# Fitting a nanobody to a NIPSNAP protein

This site on a NIPSNAP protein from Pseudomonadota poses a mixed chemical problem. Its helices carry positively charged arginines and a lysine among bulky tryptophans, while a nearby loop and strand offer nonpolar side chains and backbone groups. A binder has to cover this surface while making up for the water it strips from polar atoms.

The target sequence: MYVERCTYHCLPDRLPALLDRFRNDTLRLFEKHDFRPLGFFVTEFGQNRPELVYLLAWDSLDQRMAAWQAFRADPEWTVARKKSEEDGFLVDAMSNDILIPTDFSPIR

The starting nanobody, 116 residues long: EVQLVESGGGQVETGGSLRLSCQASGSLDEGTQMAWFRQRPGKEREFVATINYEGDLITYGSSVKGRFTISRDNAKSTVYLQMNSLKPEDTAVYYCYAKADDWQSWGQGTQVTVSS

Structure prediction before any mutation:
Amino acid sequence: MYVERCTYHCLPDRLPALLDRFRNDTLRLFEKHDFRPLGFFVTEFGQNRPELVYLLAWDSLDQRMAAWQAFRADPEWTVARKKSEEDGFLVDAMSNDILIPTDFSPIR
Amino acid sequence: EVQLVESGGGQVETGGSLRLSCQASGSLDEGTQMAWFRQRPGKEREFVATINYEGDLITYGSSVKGRFTISRDNAKSTVYLQMNSLKPEDTAVYYCYAKADDWQSWGQGTQVTVSS
Repeated sequence: MYVERCTYHCLPDRLPALLDRFRNDTLRLFEKHDFRPLGFFVTEFGQNRPELVYLLAWDSLDQRMAAWQAFRADPEWTVARKKSEEDGFLVDAMSNDILIPTDFSPIR
Repeated sequence: EVQLVESGGGQVETGGSLRLSCQASGSLDEGTQMAWFRQRPGKEREFVATINYEGDLITYGSSVKGRFTISRDNAKSTVYLQMNSLKPEDTAVYYCYAKADDWQSWGQGTQVTVSS
């Protein structure tokens, strides 16, 4: 199992709009395209700006690549992304890391 | 993966102008947001400007608003930063940045030095 850690660095005051897009659109589209989220978090302390962190589980990197390609090509996603950005960008930078659970991890 | 190559850095006098360019490898799709960041001496990397694929959504950092202009030419897979009214505090390494939903890429940076 692979775990993808995605971090979205929000522009000032834009985290609520990002969370609304997840609540209203992204979670449904993740389900539509067989994404397997493990959790969604906001950083309470440790960063100088608001951010969303979420974890996705993958059985293979080929599966990951195919799922993201289908997600990005989905017209429903394109509409949702553009609607959420009508008043400006939500995110100025992001990162993603592919993690492998240790043998002592509760998630393996 | 997408590679980014910056050019156009150099030395300029206070009040002068420079134009930075960043060319991406291959074609970018409509989900790709491009940006410039900079790292001033002794400081952390900071946001400068970002632009969407269509070029109709743009955001600037407060320290450069009104002096810098971001633009892009999608036929050339290139983003530009026009820097006018340069000040010594604009001295930094300028980095090109691109992101989508599932990937990001950083350029190696280009040095801009503004002399008194």

Every structure and binding effect here is computed, not measured. Each step alters the best design so far, called the incumbent. Numbering runs sequentially along each chain, and CDR1 to CDR3 are the nanobody's binding loops.

## CDR1 and the helical face

Step 1 combines D29S and G31L. The binder's Asp29 forms a salt bridge with target Arg72, while its Gly31 only grazes target Arg72 and Arg81. The result is a large predicted loss. No reliable bound arrangement emerges, and the effects of the lost charge and the added bulk cannot be separated.

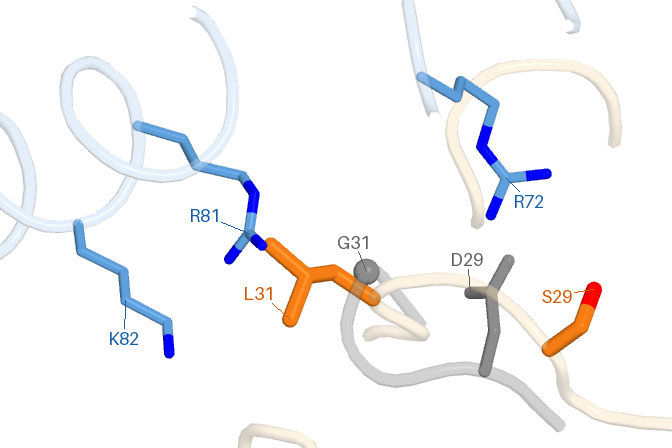
D29S and G31L are overlaid on the earlier pose near target Arg72, Arg81 and Lys82, with old side chains gray, new ones orange and target residues blue. Only one of the repeated predictions is pictured each time, with dashes for its possible hydrogen bonds; only those that persist from model to model count as bonds in the text.

Step 2 tries D29G alone, removing the same partner of target Arg72. This too brings a large predicted loss, leaving the binder's placement uncertain. The salt bridge probably matters, although glycine may also loosen the loop.

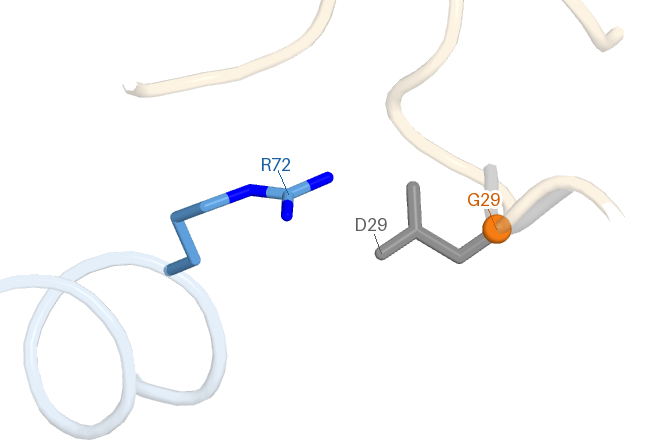
D29G is overlaid on the earlier pose beside target Arg72.

Step 3 pairs G31Y, at that lightly contacting glycine, with L57G in CDR2, where leucine rests against target Gly88 and Phe89. A large predicted loss follows, with no dependable model of the complex. Crowding by tyrosine or the missing leucine could each be responsible.

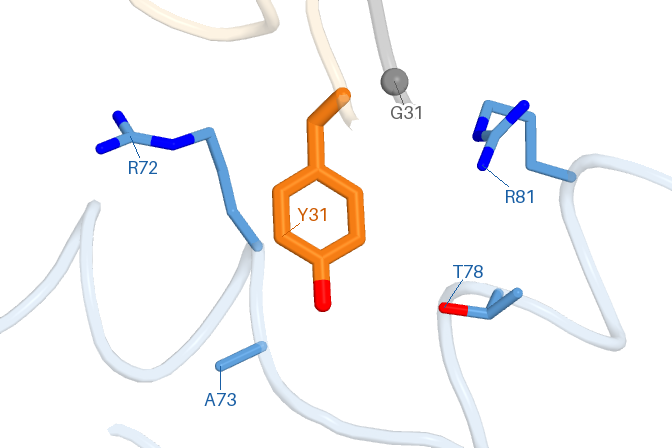
G31Y is shown with target Arg72, Thr78 and Arg81.

## The acidic tip of CDR3

Step 4 makes T59I and D102V. Binder Thr59 just brushes target Phe89. Binder Asp102 lies against the target's Trp68, pairs with its Arg72 and makes backbone hydrogen bonds to its Arg64 and Asn96. The predicted loss is large, and the binder cannot be placed reliably. Removing the acid is a plausible cause, though neither substitution is isolated.

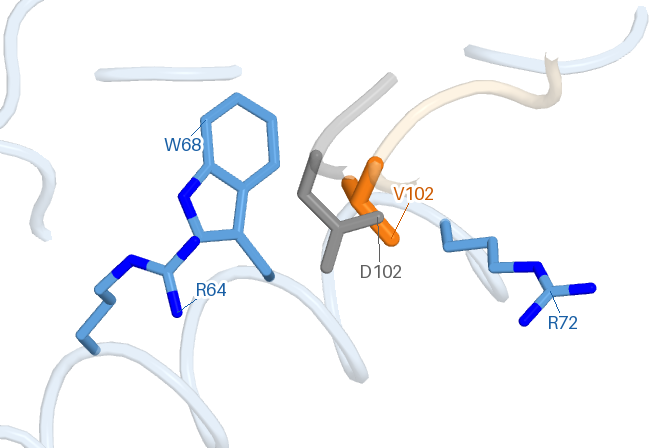
D102V is shown with target Arg64, Trp68 and Arg72.

Step 5 changes the same residues, this time with T59I and D102Y. Again there is a large predicted loss and no trustworthy pose. Both variants lose the acid and gain Ile59, so the ambiguity stands, and the starting design is still the incumbent.

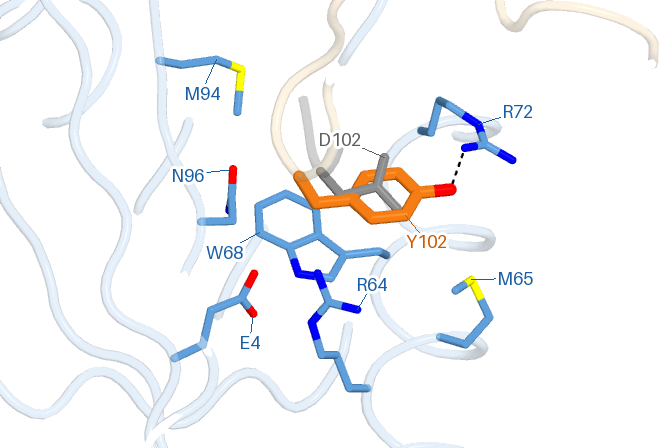
D102Y appears among target Arg64, Trp68, Arg72 and Asn96.

Step 6 brings E30D and D101E. Binder Glu30 skims target Thr78, Arg81 and Lys82, while binder Asp101 sits against target Trp68 and Trp77, hydrogen bonding to the latter. The pair yields a predicted gain and becomes the incumbent. Glu101 still touches both tryptophans, and adds a salt bridge to target Arg72 and a backbone hydrogen bond to target Tyr8, while Asp30 stays peripheral. Glutamate's longer reach may help, but the gain belongs to the pair.

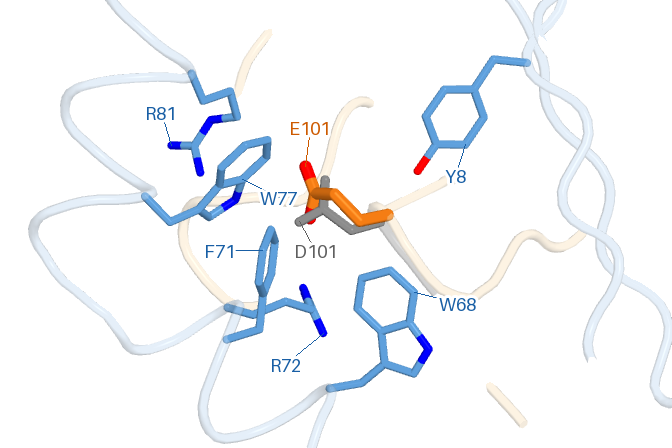
D101E is shown with target Tyr8, Trp68, Arg72 and Trp77.

## The target's loop and strand

In step 7, L57Y replaces the leucine lying on target Gly88 and Phe89. The outcome is a large predicted loss. There is no reliable pose to inspect, but the rigid ring may not fit where leucine does.

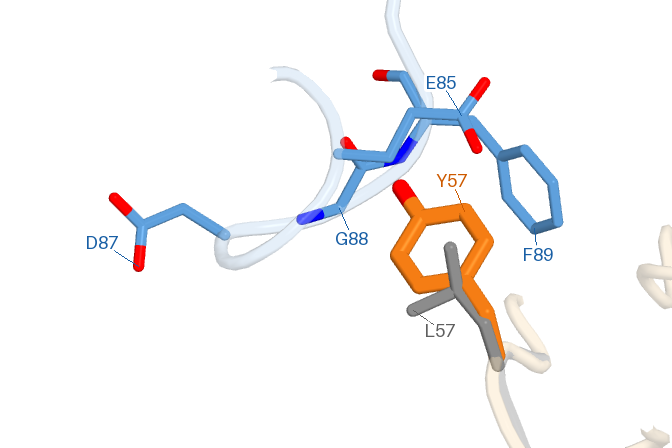
L57Y is overlaid on the earlier pose near target Glu85, Gly88 and Phe89.

Step 8, K99M, changes a CDR3 lysine that runs along target Val91, Ala93 and Met94. It gives a predicted gain and is carried forward. Methionine keeps those contacts and also packs against target Asp92. This largely nonpolar patch probably prefers a flexible chain with no charge to bury.

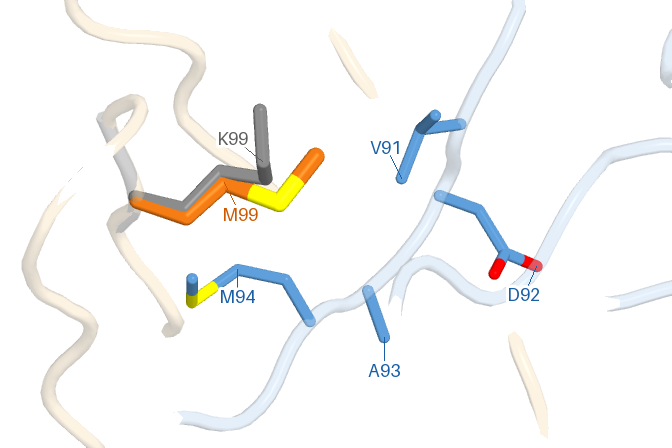
K99M lies alongside target Val91, Asp92, Ala93 and Met94.

## Around the target's Arg72

Step 9 tests G31S, at the glycine on the fringe of target Arg72 and Arg81. The prediction is essentially unchanged, so the incumbent stays. Serine's contact is just as faint. Elsewhere, binder Asp102 gains a salt bridge to target Arg64 while binder Glu101 loses its bridge to Arg72, changes that may offset each other.

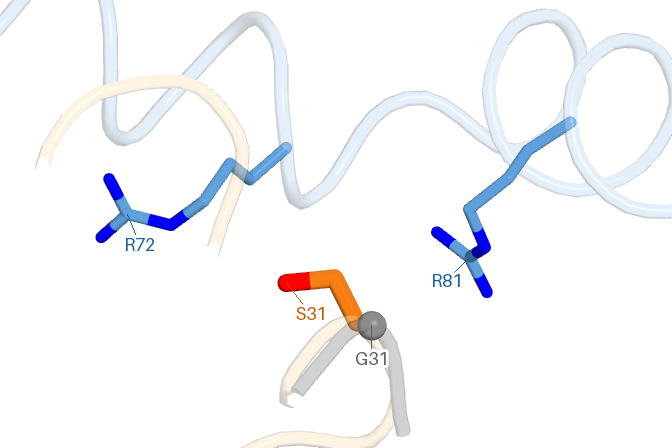
G31S is shown near target Arg72 and Arg81.

Step 10 is A100K, at a CDR3 alanine that hardly meets target Arg72 and Met94. A predicted loss results. The lysine presses against Arg72, and the binder's Asp29 and Glu101 both lose their salt bridges to that arginine. Repulsion between like charges likely outweighs the new links from binder Asp30 to target Lys82 and from binder Phe47 to target Leu11.

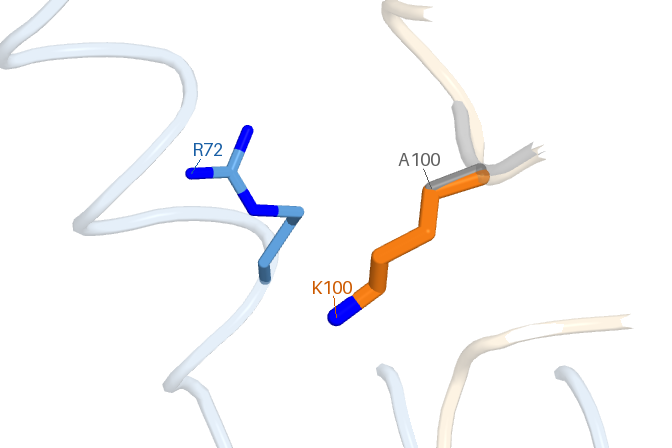
A100K is shown beside target Arg72.

Next door, step 11 makes M99Y, replacing the methionine that spans target Val91 to Met94. This is also a predicted loss. Tyrosine hydrogen bonds to the Val91 backbone but packs only against Met94, while binder Gln33 loses its own bond to Val91 and binder Gln104 its packing on Met94. A flat ring seems less able to follow this surface.

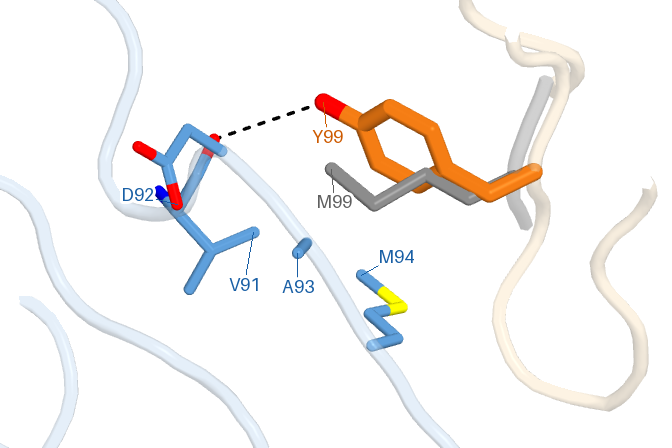
M99Y is shown with target Val91 through Met94.

Step 12 introduces T32V in CDR1, where threonine makes glancing contact with target Arg72. With a predicted gain, the variant takes over as incumbent. Valine touches Arg72 just as lightly, but binder Ala100 now packs against that arginine. Exchanging a hydroxyl for a methyl may settle the neighboring loops, since valine's own contacts do not explain the gain.

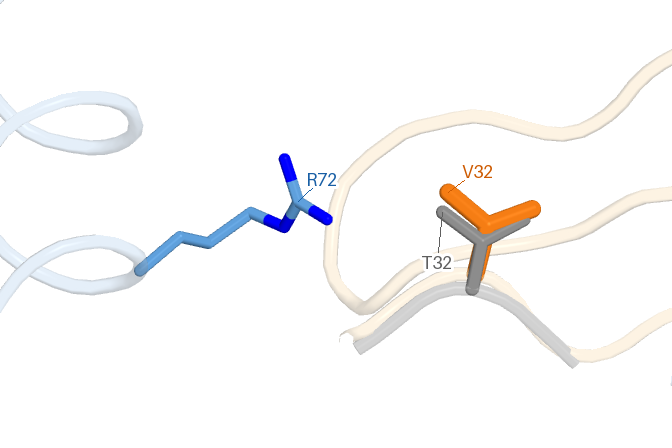
T32V is shown near target Arg72.

## Along the target from Met94 to Phe89

Step 13, Y97W, alters a CDR3 tyrosine that rests on target Ala93 and hydrogen bonds to the backbone of target Met94. The predicted loss is large. Tryptophan gives up both contacts and sits on target Asp92, which binder Phe47 and Met99 no longer pack against. Binder Gln33 also loses its bond to target Val91. The bigger ring probably disturbs the fit along the strand, despite new polar contacts with the helices.

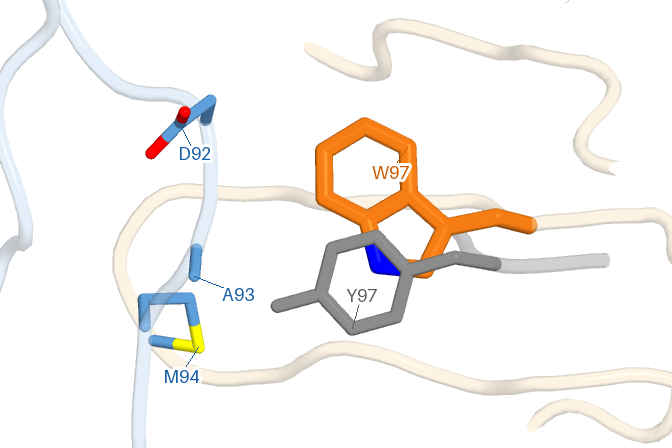
Y97W is shown with target Asp92, Ala93 and Met94.

In step 14, N52H replaces a CDR2 asparagine lying against target Phe89. It produces a large predicted loss. Histidine still meets Phe89, and binder Asp30 gains a backbone hydrogen bond to target Arg81, but binder Glu54 loses its salt bridge to target Lys82. That broken pair may account for part of the damage.

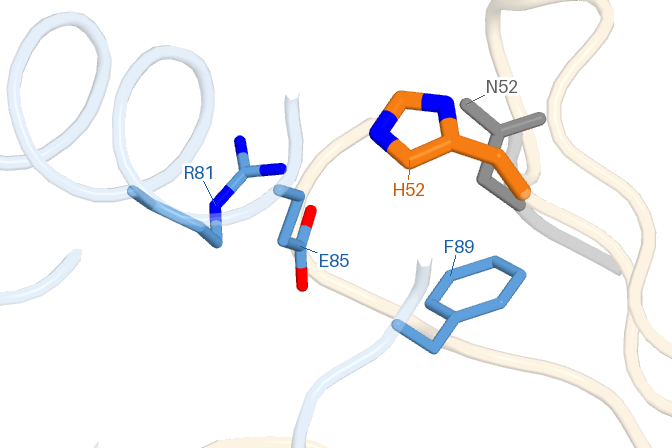
N52H is shown with target Arg81, Glu85 and Phe89.

Step 15 makes T50W, at another CDR2 contact with target Phe89. Here too the prediction is a large loss. Tryptophan reaches target Glu85, Gly88 and Phe89, and binder Asp56 pairs with target Lys82. However, the binder's Asn52 comes off Phe89, its Phe47 leaves target Asp92, and its Gln33 loses the bond to target Val91. The bulky residue apparently gains contact at its neighbors' expense.

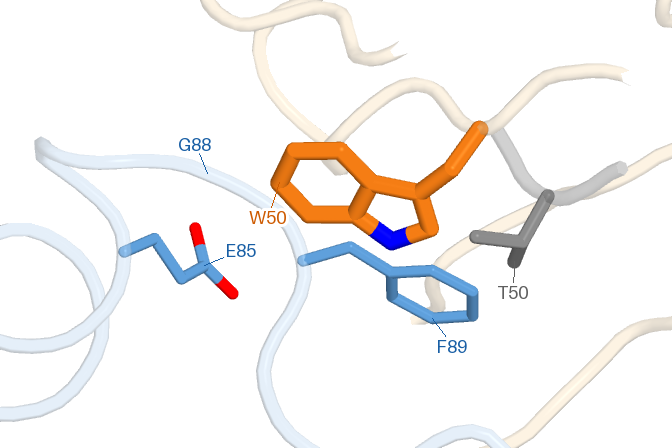
T50W is shown with target Glu85, Gly88 and Phe89.

## The helical face and the rim

Step 16 tries G31K, at the glycine bordering target Arg72 and Arg81. A large predicted loss leaves no credible pose. Charge repulsion is plausible, but so is crowding: serine is tolerated here, whereas the variants containing leucine or tyrosine fare badly, albeit with other substitutions present.

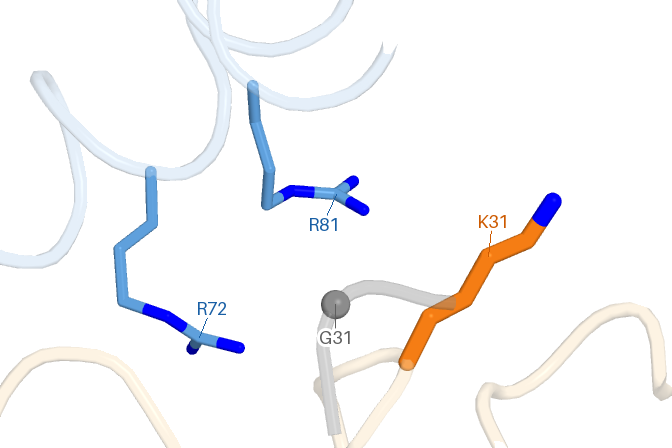
G31K is overlaid on the earlier pose near target Arg72 and Arg81.

Step 17 makes D102Y alone, replacing the aspartate that engages target Arg64, Trp68, Arg72 and Asn96. Even by itself, it causes a large predicted loss. Tyrosine spreads over target Arg64, Met65, Trp68 and Arg72, but the salt bridge and the Asn96 bond disappear, as does binder Ala100's packing on Arg72. Broader contact seems a poor replacement for the acid, consistent with steps 4 and 5.

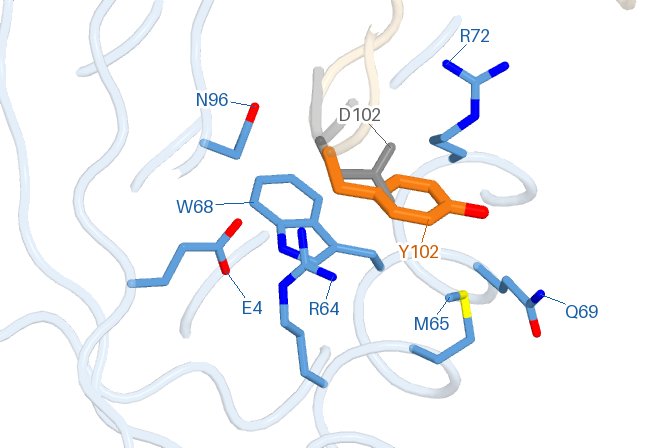
D102Y is shown with target Arg64, Met65, Trp68, Arg72 and Asn96.

Step 18 is T59L, at the CDR2 threonine on the edge of target Phe89. Predicted binding holds about level, and the incumbent is retained. Leucine packs against target Leu11 and Phe89, and the contacts do not explain why this brings no benefit.

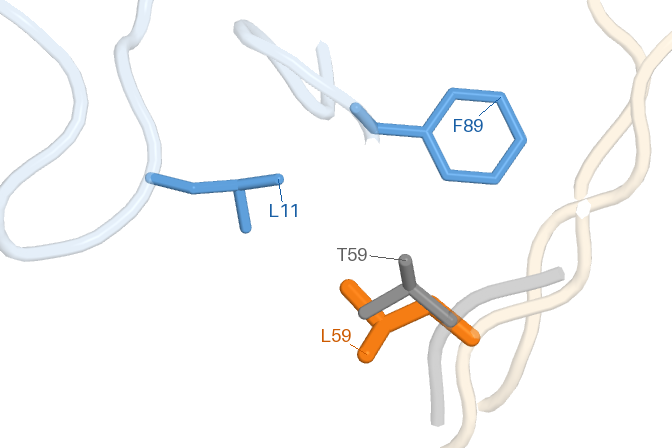
T59L is shown with target Leu11 and Phe89.

## What this target wants

The best design carries E30D, T32V, K99M and D101E, together a large predicted gain over the start, and its interface is modelled with confidence.

Its sequence: EVQLVESGGGQVETGGSLRLSCQASGSLDDGVQMAWFRQRPGKEREFVATINYEGDLITYGSSVKGRFTISRDNAKSTVYLQMNSLKPEDTAVYYCYAMAEDWQSWGQGTQVTVSS

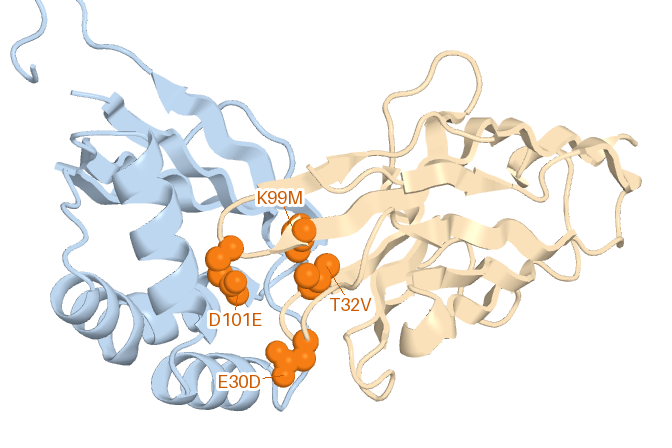
The whole final complex shows the target in pale blue and the binder in pale orange, with side chains that differ from the start as orange spheres.

On the helical face, the predictions favor acids around target Arg72. The binder's Asp29, Glu101 and Asp102 all pair with it, and the latter two also lie against target Trp68. Nearby binder positions do best with glycine or serine at 31, valine at 32 and alanine at 100.

Along target Val91 to Met94, they favor a flexible, nonpolar methionine at binder position 99, with the binder's Gln33, Tyr97 and Gln104 hydrogen bonding to the target backbone. Target Phe89 is best met by the binder's modestly sized Thr50, Asn52 and Leu57, while binder Glu54 pairs with target Lys82.

The predictions argue against removing the acids at binder positions 29 and 102, placing lysine near target Arg72, or putting larger rings at binder positions 50, 52, 57, 97 and 99. On this surface, a side chain that touches more of the target can still lower predicted affinity when existing salt bridges and hydrogen bonds give way.